The starting design is a nanobody of 120 residues, modelled with all three CDR loops resting against helix and loop residues of its target, subunit IIB of the PTS mannitol transporter. Every structure and binding outcome here is a prediction, with no measurement behind it.

Target sequence: MKIMAVCGSGLGSSFMVEMNIKKVLKKLDINAEVTHADLASATPDQADLFVMTKDLAASSGIPNDKLVILNNIIDINDLEAKLVEYFAKH

Starting nanobody: EVQLVESGGGLVQPGGSLTLSCAASGFYFTVFGMAWYRQAPGKKRELVAGIDPGGDTDYDDSVKGRFTISRDNAKNSVYLQMNSLRAEDTAVYYCARIKVGSSTWEADVWGQGTLVTVSS

This is the structural model for those sequences.
Amino acid sequence: MKIMAVCGSGLGSSFMVEMNIKKVLKKLDINAEVTHADLASATPDQADLFVMTKDLAASSGIPNDKLVILNNIIDINDLEAKLVEYFAKH
Amino acid sequence: EVQLVESGGGLVQPGGSLTLSCAASGFYFTVFGMAWYRQAPGKKRELVAGIDPGGDTDYDDSVKGRFTISRDNAKNSVYLQMNSLRAEDTAVYYCARIKVGSSTWEADVWGQGTLVTVSS
């Protein structure tokens, strides 16, 4: 399973989200490949799941069933809750 | 510590019924698929039934209509209801945790096993 963190300009924030995804996955005991990209380079076939903000998701072209939408990219508790919700349905 | 503990195995007559239980601990149970496997003497361990996090089930053809897998997320438990048991159902039954994203019920954690013997 492959997960991609997507941010707008400035790849530093997508790398931070990637690191936070890895922390949450370790806590959940889930093995998955995690990468990061900017919006311009993200396409639906590059990963099974994409993690981004709502404004990026609206312009991404990625199907809703492949999206986890964060309220705040630095809030690891929001990320954890959203990932748990995603995995519990899939 | 991640653990799966099976119970409910035993000796039963042909045509009888048993319920196996699997108690899970040490992980976020609700995000994982779960399965029952069995291993008969001299044979490879084989999938019996699987249940995904959403409750969708899959069964080996040899047990369809006789066995029912279920899960109780509030109790972190998986069950296998076995009805109309046959001699060929004799095996050690294993509870398994399924790798997230697996389409083939690939296990990453195993229980110790519980023996089911179907004999007159």

Residues are numbered sequentially along each chain, not by an antibody scheme. In CDR1, Tyr28 lies against the target's Leu28 and Val84 and hydrogen-bonds to its Glu80, while Val31 meets target Val84 and Phe87, and Phe32 covers target Ile30. Pro53 in CDR2 rests on the target's Ala88 and His90. From CDR3, Val100 contacts target Ile30 and Phe87, and Arg97 forms a salt bridge with target Asp29.

The first mutant combines Val31→Gly and Phe32→Glu, and is predicted to impair binding severely. It has no reliable placement on the target. Glycine removes a hydrophobic side chain and glutamate puts a charge beside target Ile30, so either could be responsible. The starting nanobody remains the working design.

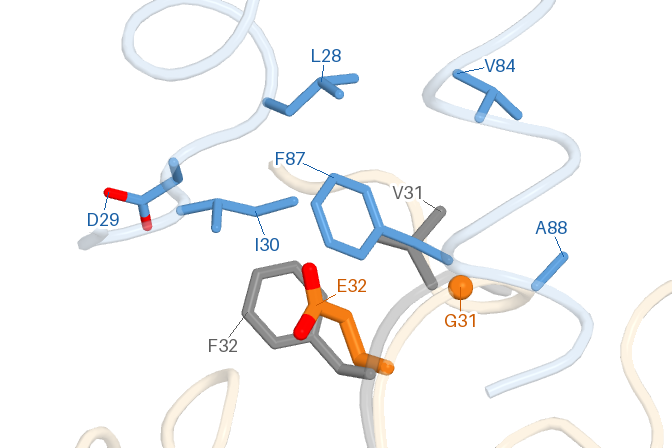
Val31→Gly and Phe32→Glu laid onto the earlier pose near target Ile30, Val84 and Phe87, with old side chains gray, new ones orange and target residues blue. In every panel, a dashed line is a polar contact in that particular model; the text follows the consensus of the predictions, so the two can differ.

Pairing Val31→Leu with Val100→Ile is predicted to impair binding greatly. Both valines touch target Phe87, and both replacements are larger but still hydrophobic. The modelled complex is too uncertain to show which fits poorly, and neither is kept.

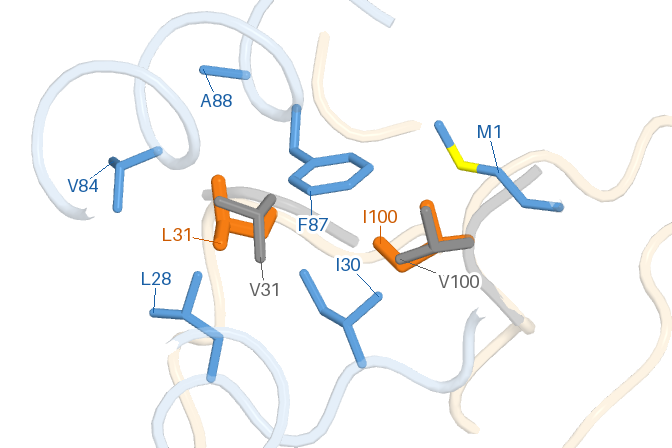
Val31→Leu and Val100→Ile beside target Ile30, Val84 and Phe87.

Arg97→Lys, on its own, sharply impairs predicted binding and leaves no dependable pose. Lysine keeps the positive charge, so the salt bridge to target Asp29 may need arginine's longer reach or its flat, hydrogen-bonding guanidinium group.

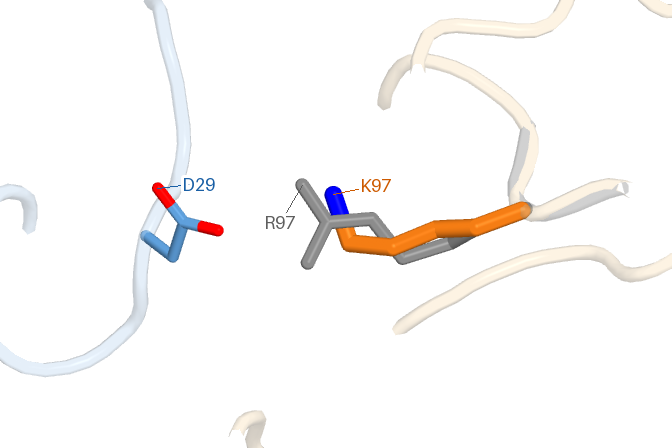
Arg97→Lys on the earlier pose, facing target Asp29.

With Val31→Phe and Arg97→Tyr, predicted binding is heavily impaired. No trustworthy complex emerges, but tyrosine cannot form the salt bridge to target Asp29, and phenylalanine may crowd target Val84 and Phe87.

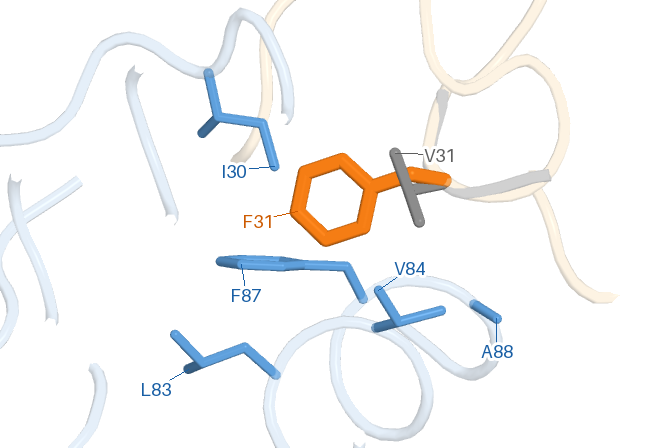
Val31→Phe overlaid on the earlier pose, among target Ile30, Leu83, Val84, Phe87 and Ala88.

The single mutation Phe32→Val is predicted to impair binding by a wide margin. Valine may be too short to replace the ring against target Ile30, though this mutant's own contacts cannot be read with confidence.

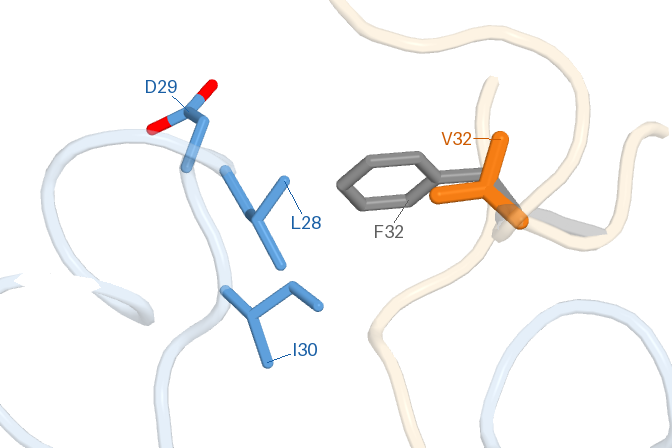
Phe32→Val set onto the earlier pose beside target Leu28, Asp29 and Ile30.

Together, Val31→Ile and Val100→Ile leave predicted binding essentially unchanged, so the working design stays as it is. Ile31 keeps target Val84 and Phe87 and adds Leu28 and Ile30, while Ile100 has the same partners as valine. This mutant differs from the earlier leucine mutant only at position 31, which suggests that shape matters there: isoleucine, like valine, branches next to the backbone, whereas leucine branches farther out.

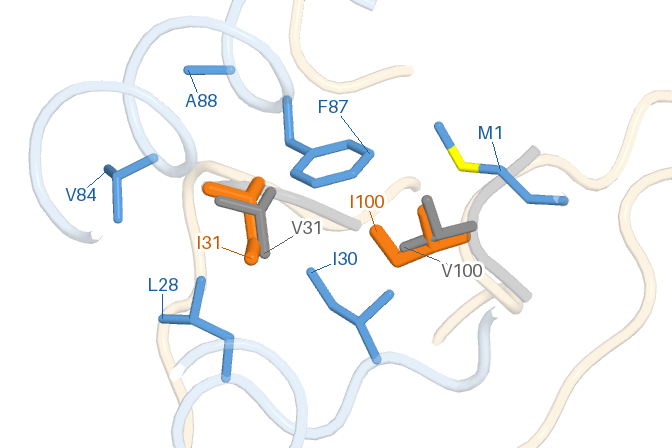
Val31→Ile and Val100→Ile with target Leu28, Ile30, Val84 and Phe87.

Combining Val31→Ile with Gly54→Ala is predicted to improve binding, and this mutant becomes the working design. Ile31 now spans the target's Leu28, Ile30, Val84, Phe87 and Ala88. Where Gly54 only grazes target Ala88, Ala54 brushes Lys89 too, and the binder's Phe32 settles against target Asp29. Fuller coverage of the hydrophobic patch is a plausible reason, but neither mutation is tested alone.

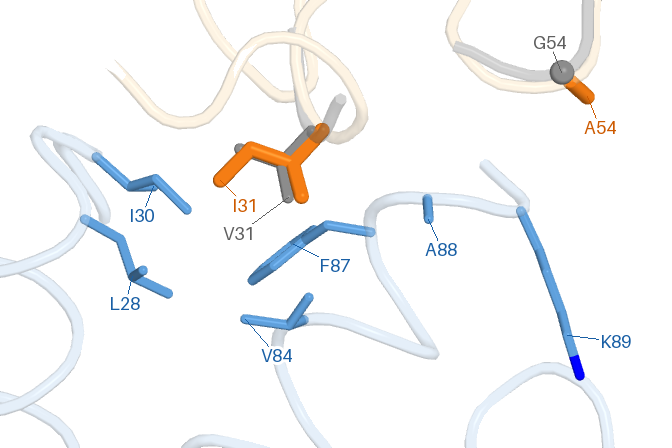
Val31→Ile and Gly54→Ala against target Leu28, Ile30, Val84, Phe87, Ala88 and Lys89.

Phe32→His greatly impairs predicted binding relative to this new working design. Phenylalanine lies against target Asp29, whereas the histidine mutant finds no convincing pose. A smaller, more polar ring is apparently a poor substitute.

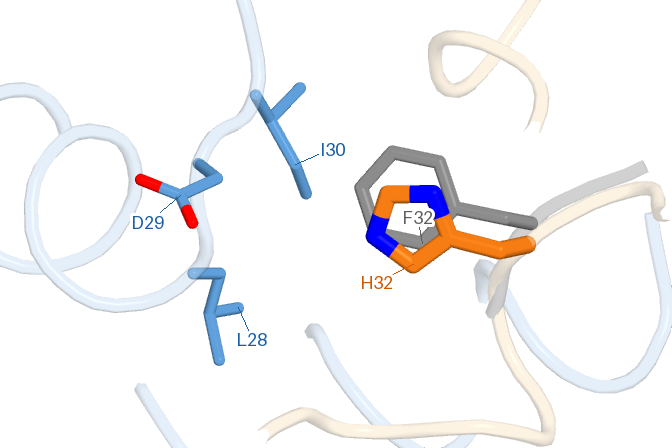
Phe32→His next to target Leu28, Asp29 and Ile30.

For Thr30→Arg with Arg97→Trp, the prediction is badly impaired binding. Thr30 only skims target Phe87 and Ala88, and arginine brings bulk and charge to that nonpolar surface, while tryptophan gives up the salt bridge to target Asp29. The pose is uncertain, and the two effects cannot be separated.

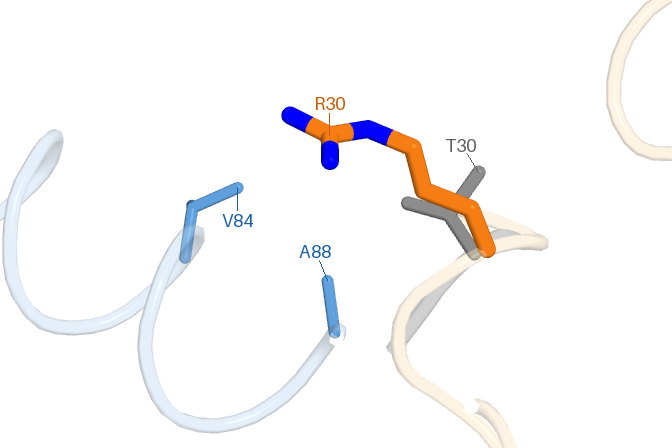
Thr30→Arg placed on the earlier pose near target Val84 and Ala88.

Tyr28→Leu is predicted to improve binding and is carried forward. The tyrosine's contact with target Leu28 and its hydrogen bond to Glu80 give way to leucine resting on target Val84, and the binder's Phe32 eases off target Asp29. A compact hydrophobic contact may be worth more here than a hydrogen bond for which water can compete.

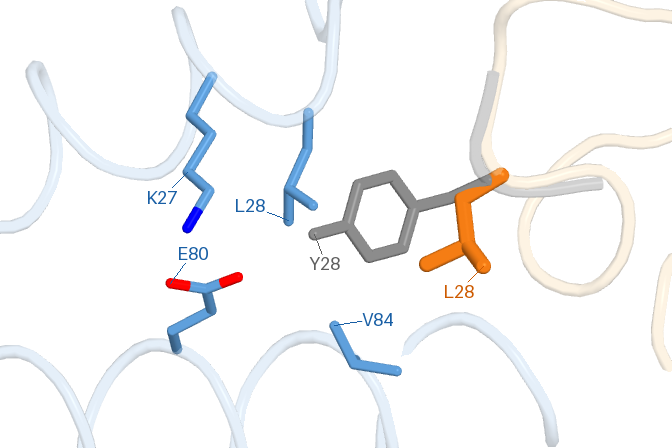
The binder's Tyr28→Leu among target Lys27, Leu28, Glu80 and Val84.

Two charge reversals, Asp52→Arg and Lys99→Glu, improve predicted binding, and both join the working design. Neither original residue touches the target consistently. Afterwards, Arg52 just reaches target His90, Glu99 still lacks a steady partner, and the binder's Ala54 sits more firmly on target Lys89. These small shifts do not clearly explain the gain.

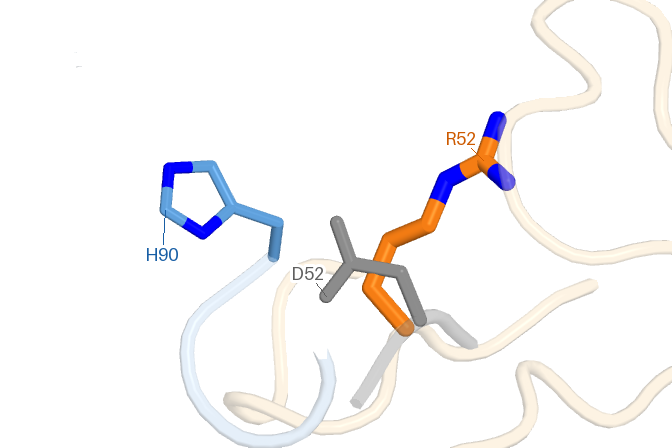
Asp52→Arg beside target His90.

Tried in this background, Phe32→Val is predicted to impair binding severely. Phenylalanine makes only glancing contact with target Leu28, Asp29 and Ile30, and valine makes none that lasts. A new hydrogen bond from the binder's Arg97 to the backbone of Asp29 does not compensate. Such light contacts hardly account for the loss, so the ring may also support the shape of CDR1.

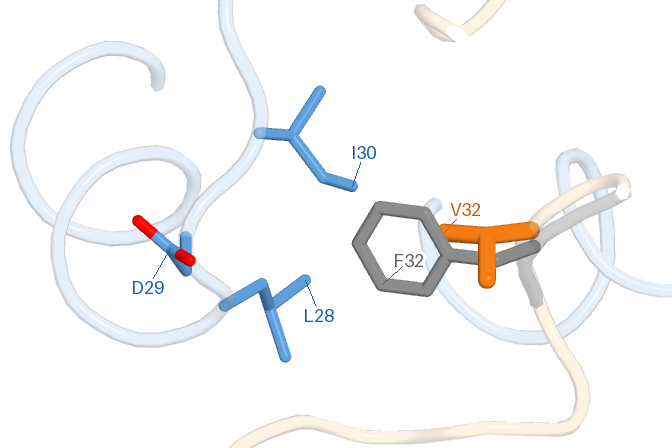
Phe32→Val with target Leu28, Asp29 and Ile30.

The reversion Leu28→Tyr in the binder strongly impairs predicted binding. The nanobody adopts a different pose: in place of leucine on target Val84, tyrosine lies against target Ile30 and Phe87, with a hydrogen bond between its backbone and that of Phe87. Leucine, which stays, may help hold the more favorable arrangement.

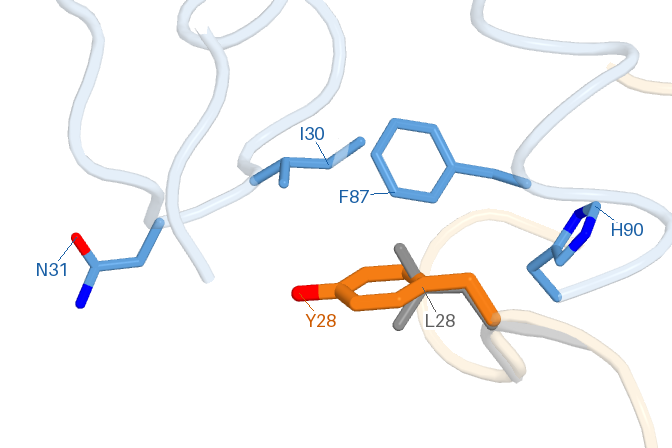
Leu28→Tyr with the old binder laid onto the new pose, near target Ile30, Asn31, Phe87 and His90.

With Ile31→Tyr, binding is predicted to be greatly impaired. Isoleucine nestles among target Leu28, Ile30, Val84, Phe87 and Ala88, while the mutant cannot be placed reliably. The ring may be too large, or its hydroxyl too polar.

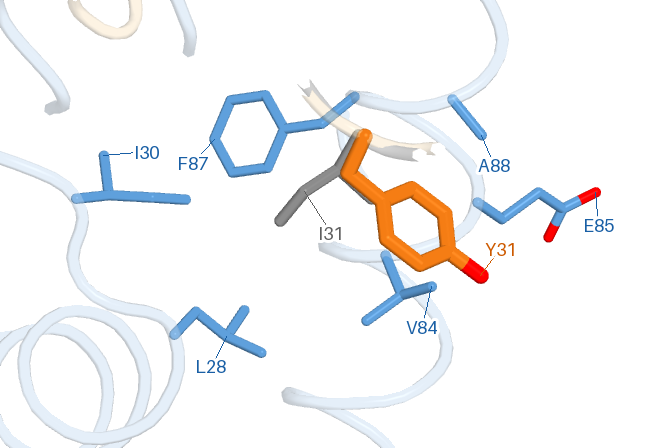
Ile31→Tyr on the earlier pose, among target Leu28, Ile30, Val84, Phe87 and Ala88.

Ile31→Phe, the same ring without the hydroxyl, drastically impairs predicted binding. It too lacks a credible pose, which points to size and shape, more than polarity, as the problem on this patch.

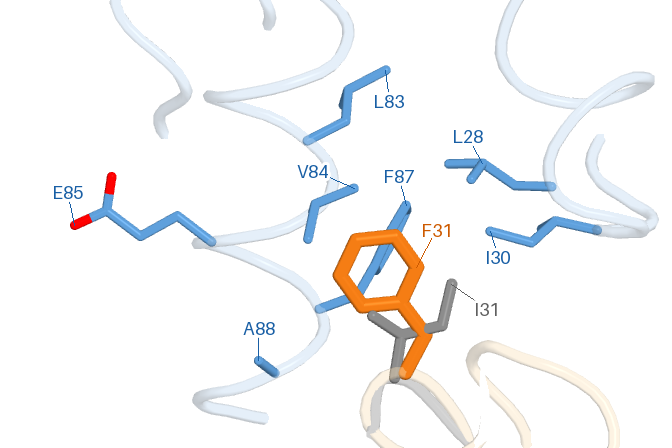
Ile31→Phe overlaid on the earlier pose, with target Leu28, Ile30, Leu83, Val84 and Phe87.

In CDR3, Asp108→Leu is predicted to improve binding and is kept. Aspartate has no lasting target contact, whereas leucine lightly touches target Asn31, and the binder's Glu99 now hydrogen-bonds to that same asparagine. The benefit may be indirect, with the loss of a negative charge letting Glu99 settle into place.

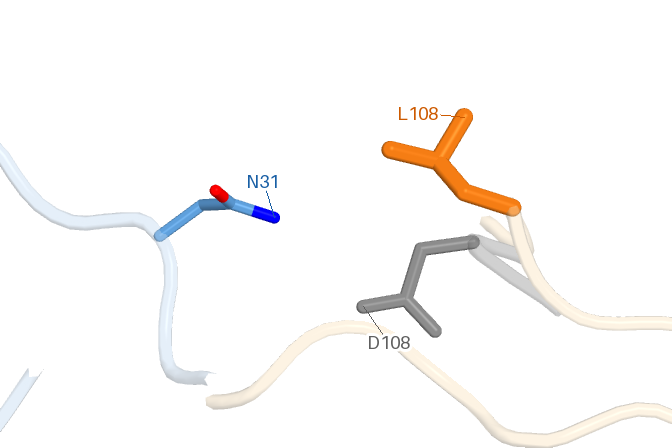
Asp108→Leu near target Asn31.

This last working design is the best overall and is predicted to bind far better than the start. It carries Tyr28→Leu, Val31→Ile, Asp52→Arg, Gly54→Ala, Lys99→Glu and Asp108→Leu, and its interface is modelled with confidence.

Final nanobody: EVQLVESGGGLVQPGGSLTLSCAASGFLFTIFGMAWYRQAPGKKRELVAGIRPAGDTDYDDSVKGRFTISRDNAKNSVYLQMNSLRAEDTAVYYCARIEVGSSTWEALVWGQGTLVTVSS

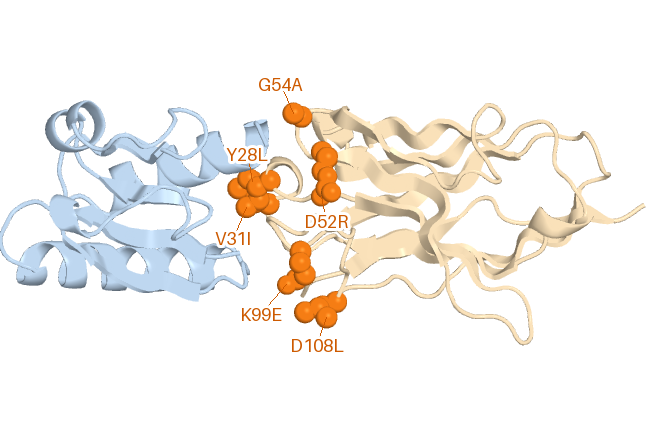
The whole final complex, with the target pale blue, the binder pale orange and side chains that differ from the start as orange spheres.

The predictions favor a binder that covers the target's hydrophobic patch of Leu28, Ile30, Val84, Phe87 and Ala88 with well-fitted aliphatic side chains. On the binder, that means isoleucine at 31 in the center, with leucine at 28, Pro53 and Val100 around it. They also favor keeping phenylalanine at 32 and arginine at 97, opposite target Asp29. At the rim, leucine at 108 helps, while Ala54 against target Lys89, Glu99 bonded to target Asn31, and Arg52 are supported only as members of paired mutations. The substitutions to avoid are leucine or aromatic rings at 31, smaller or polar residues at 32, tyrosine at 28, and replacements for Arg97, even lysine.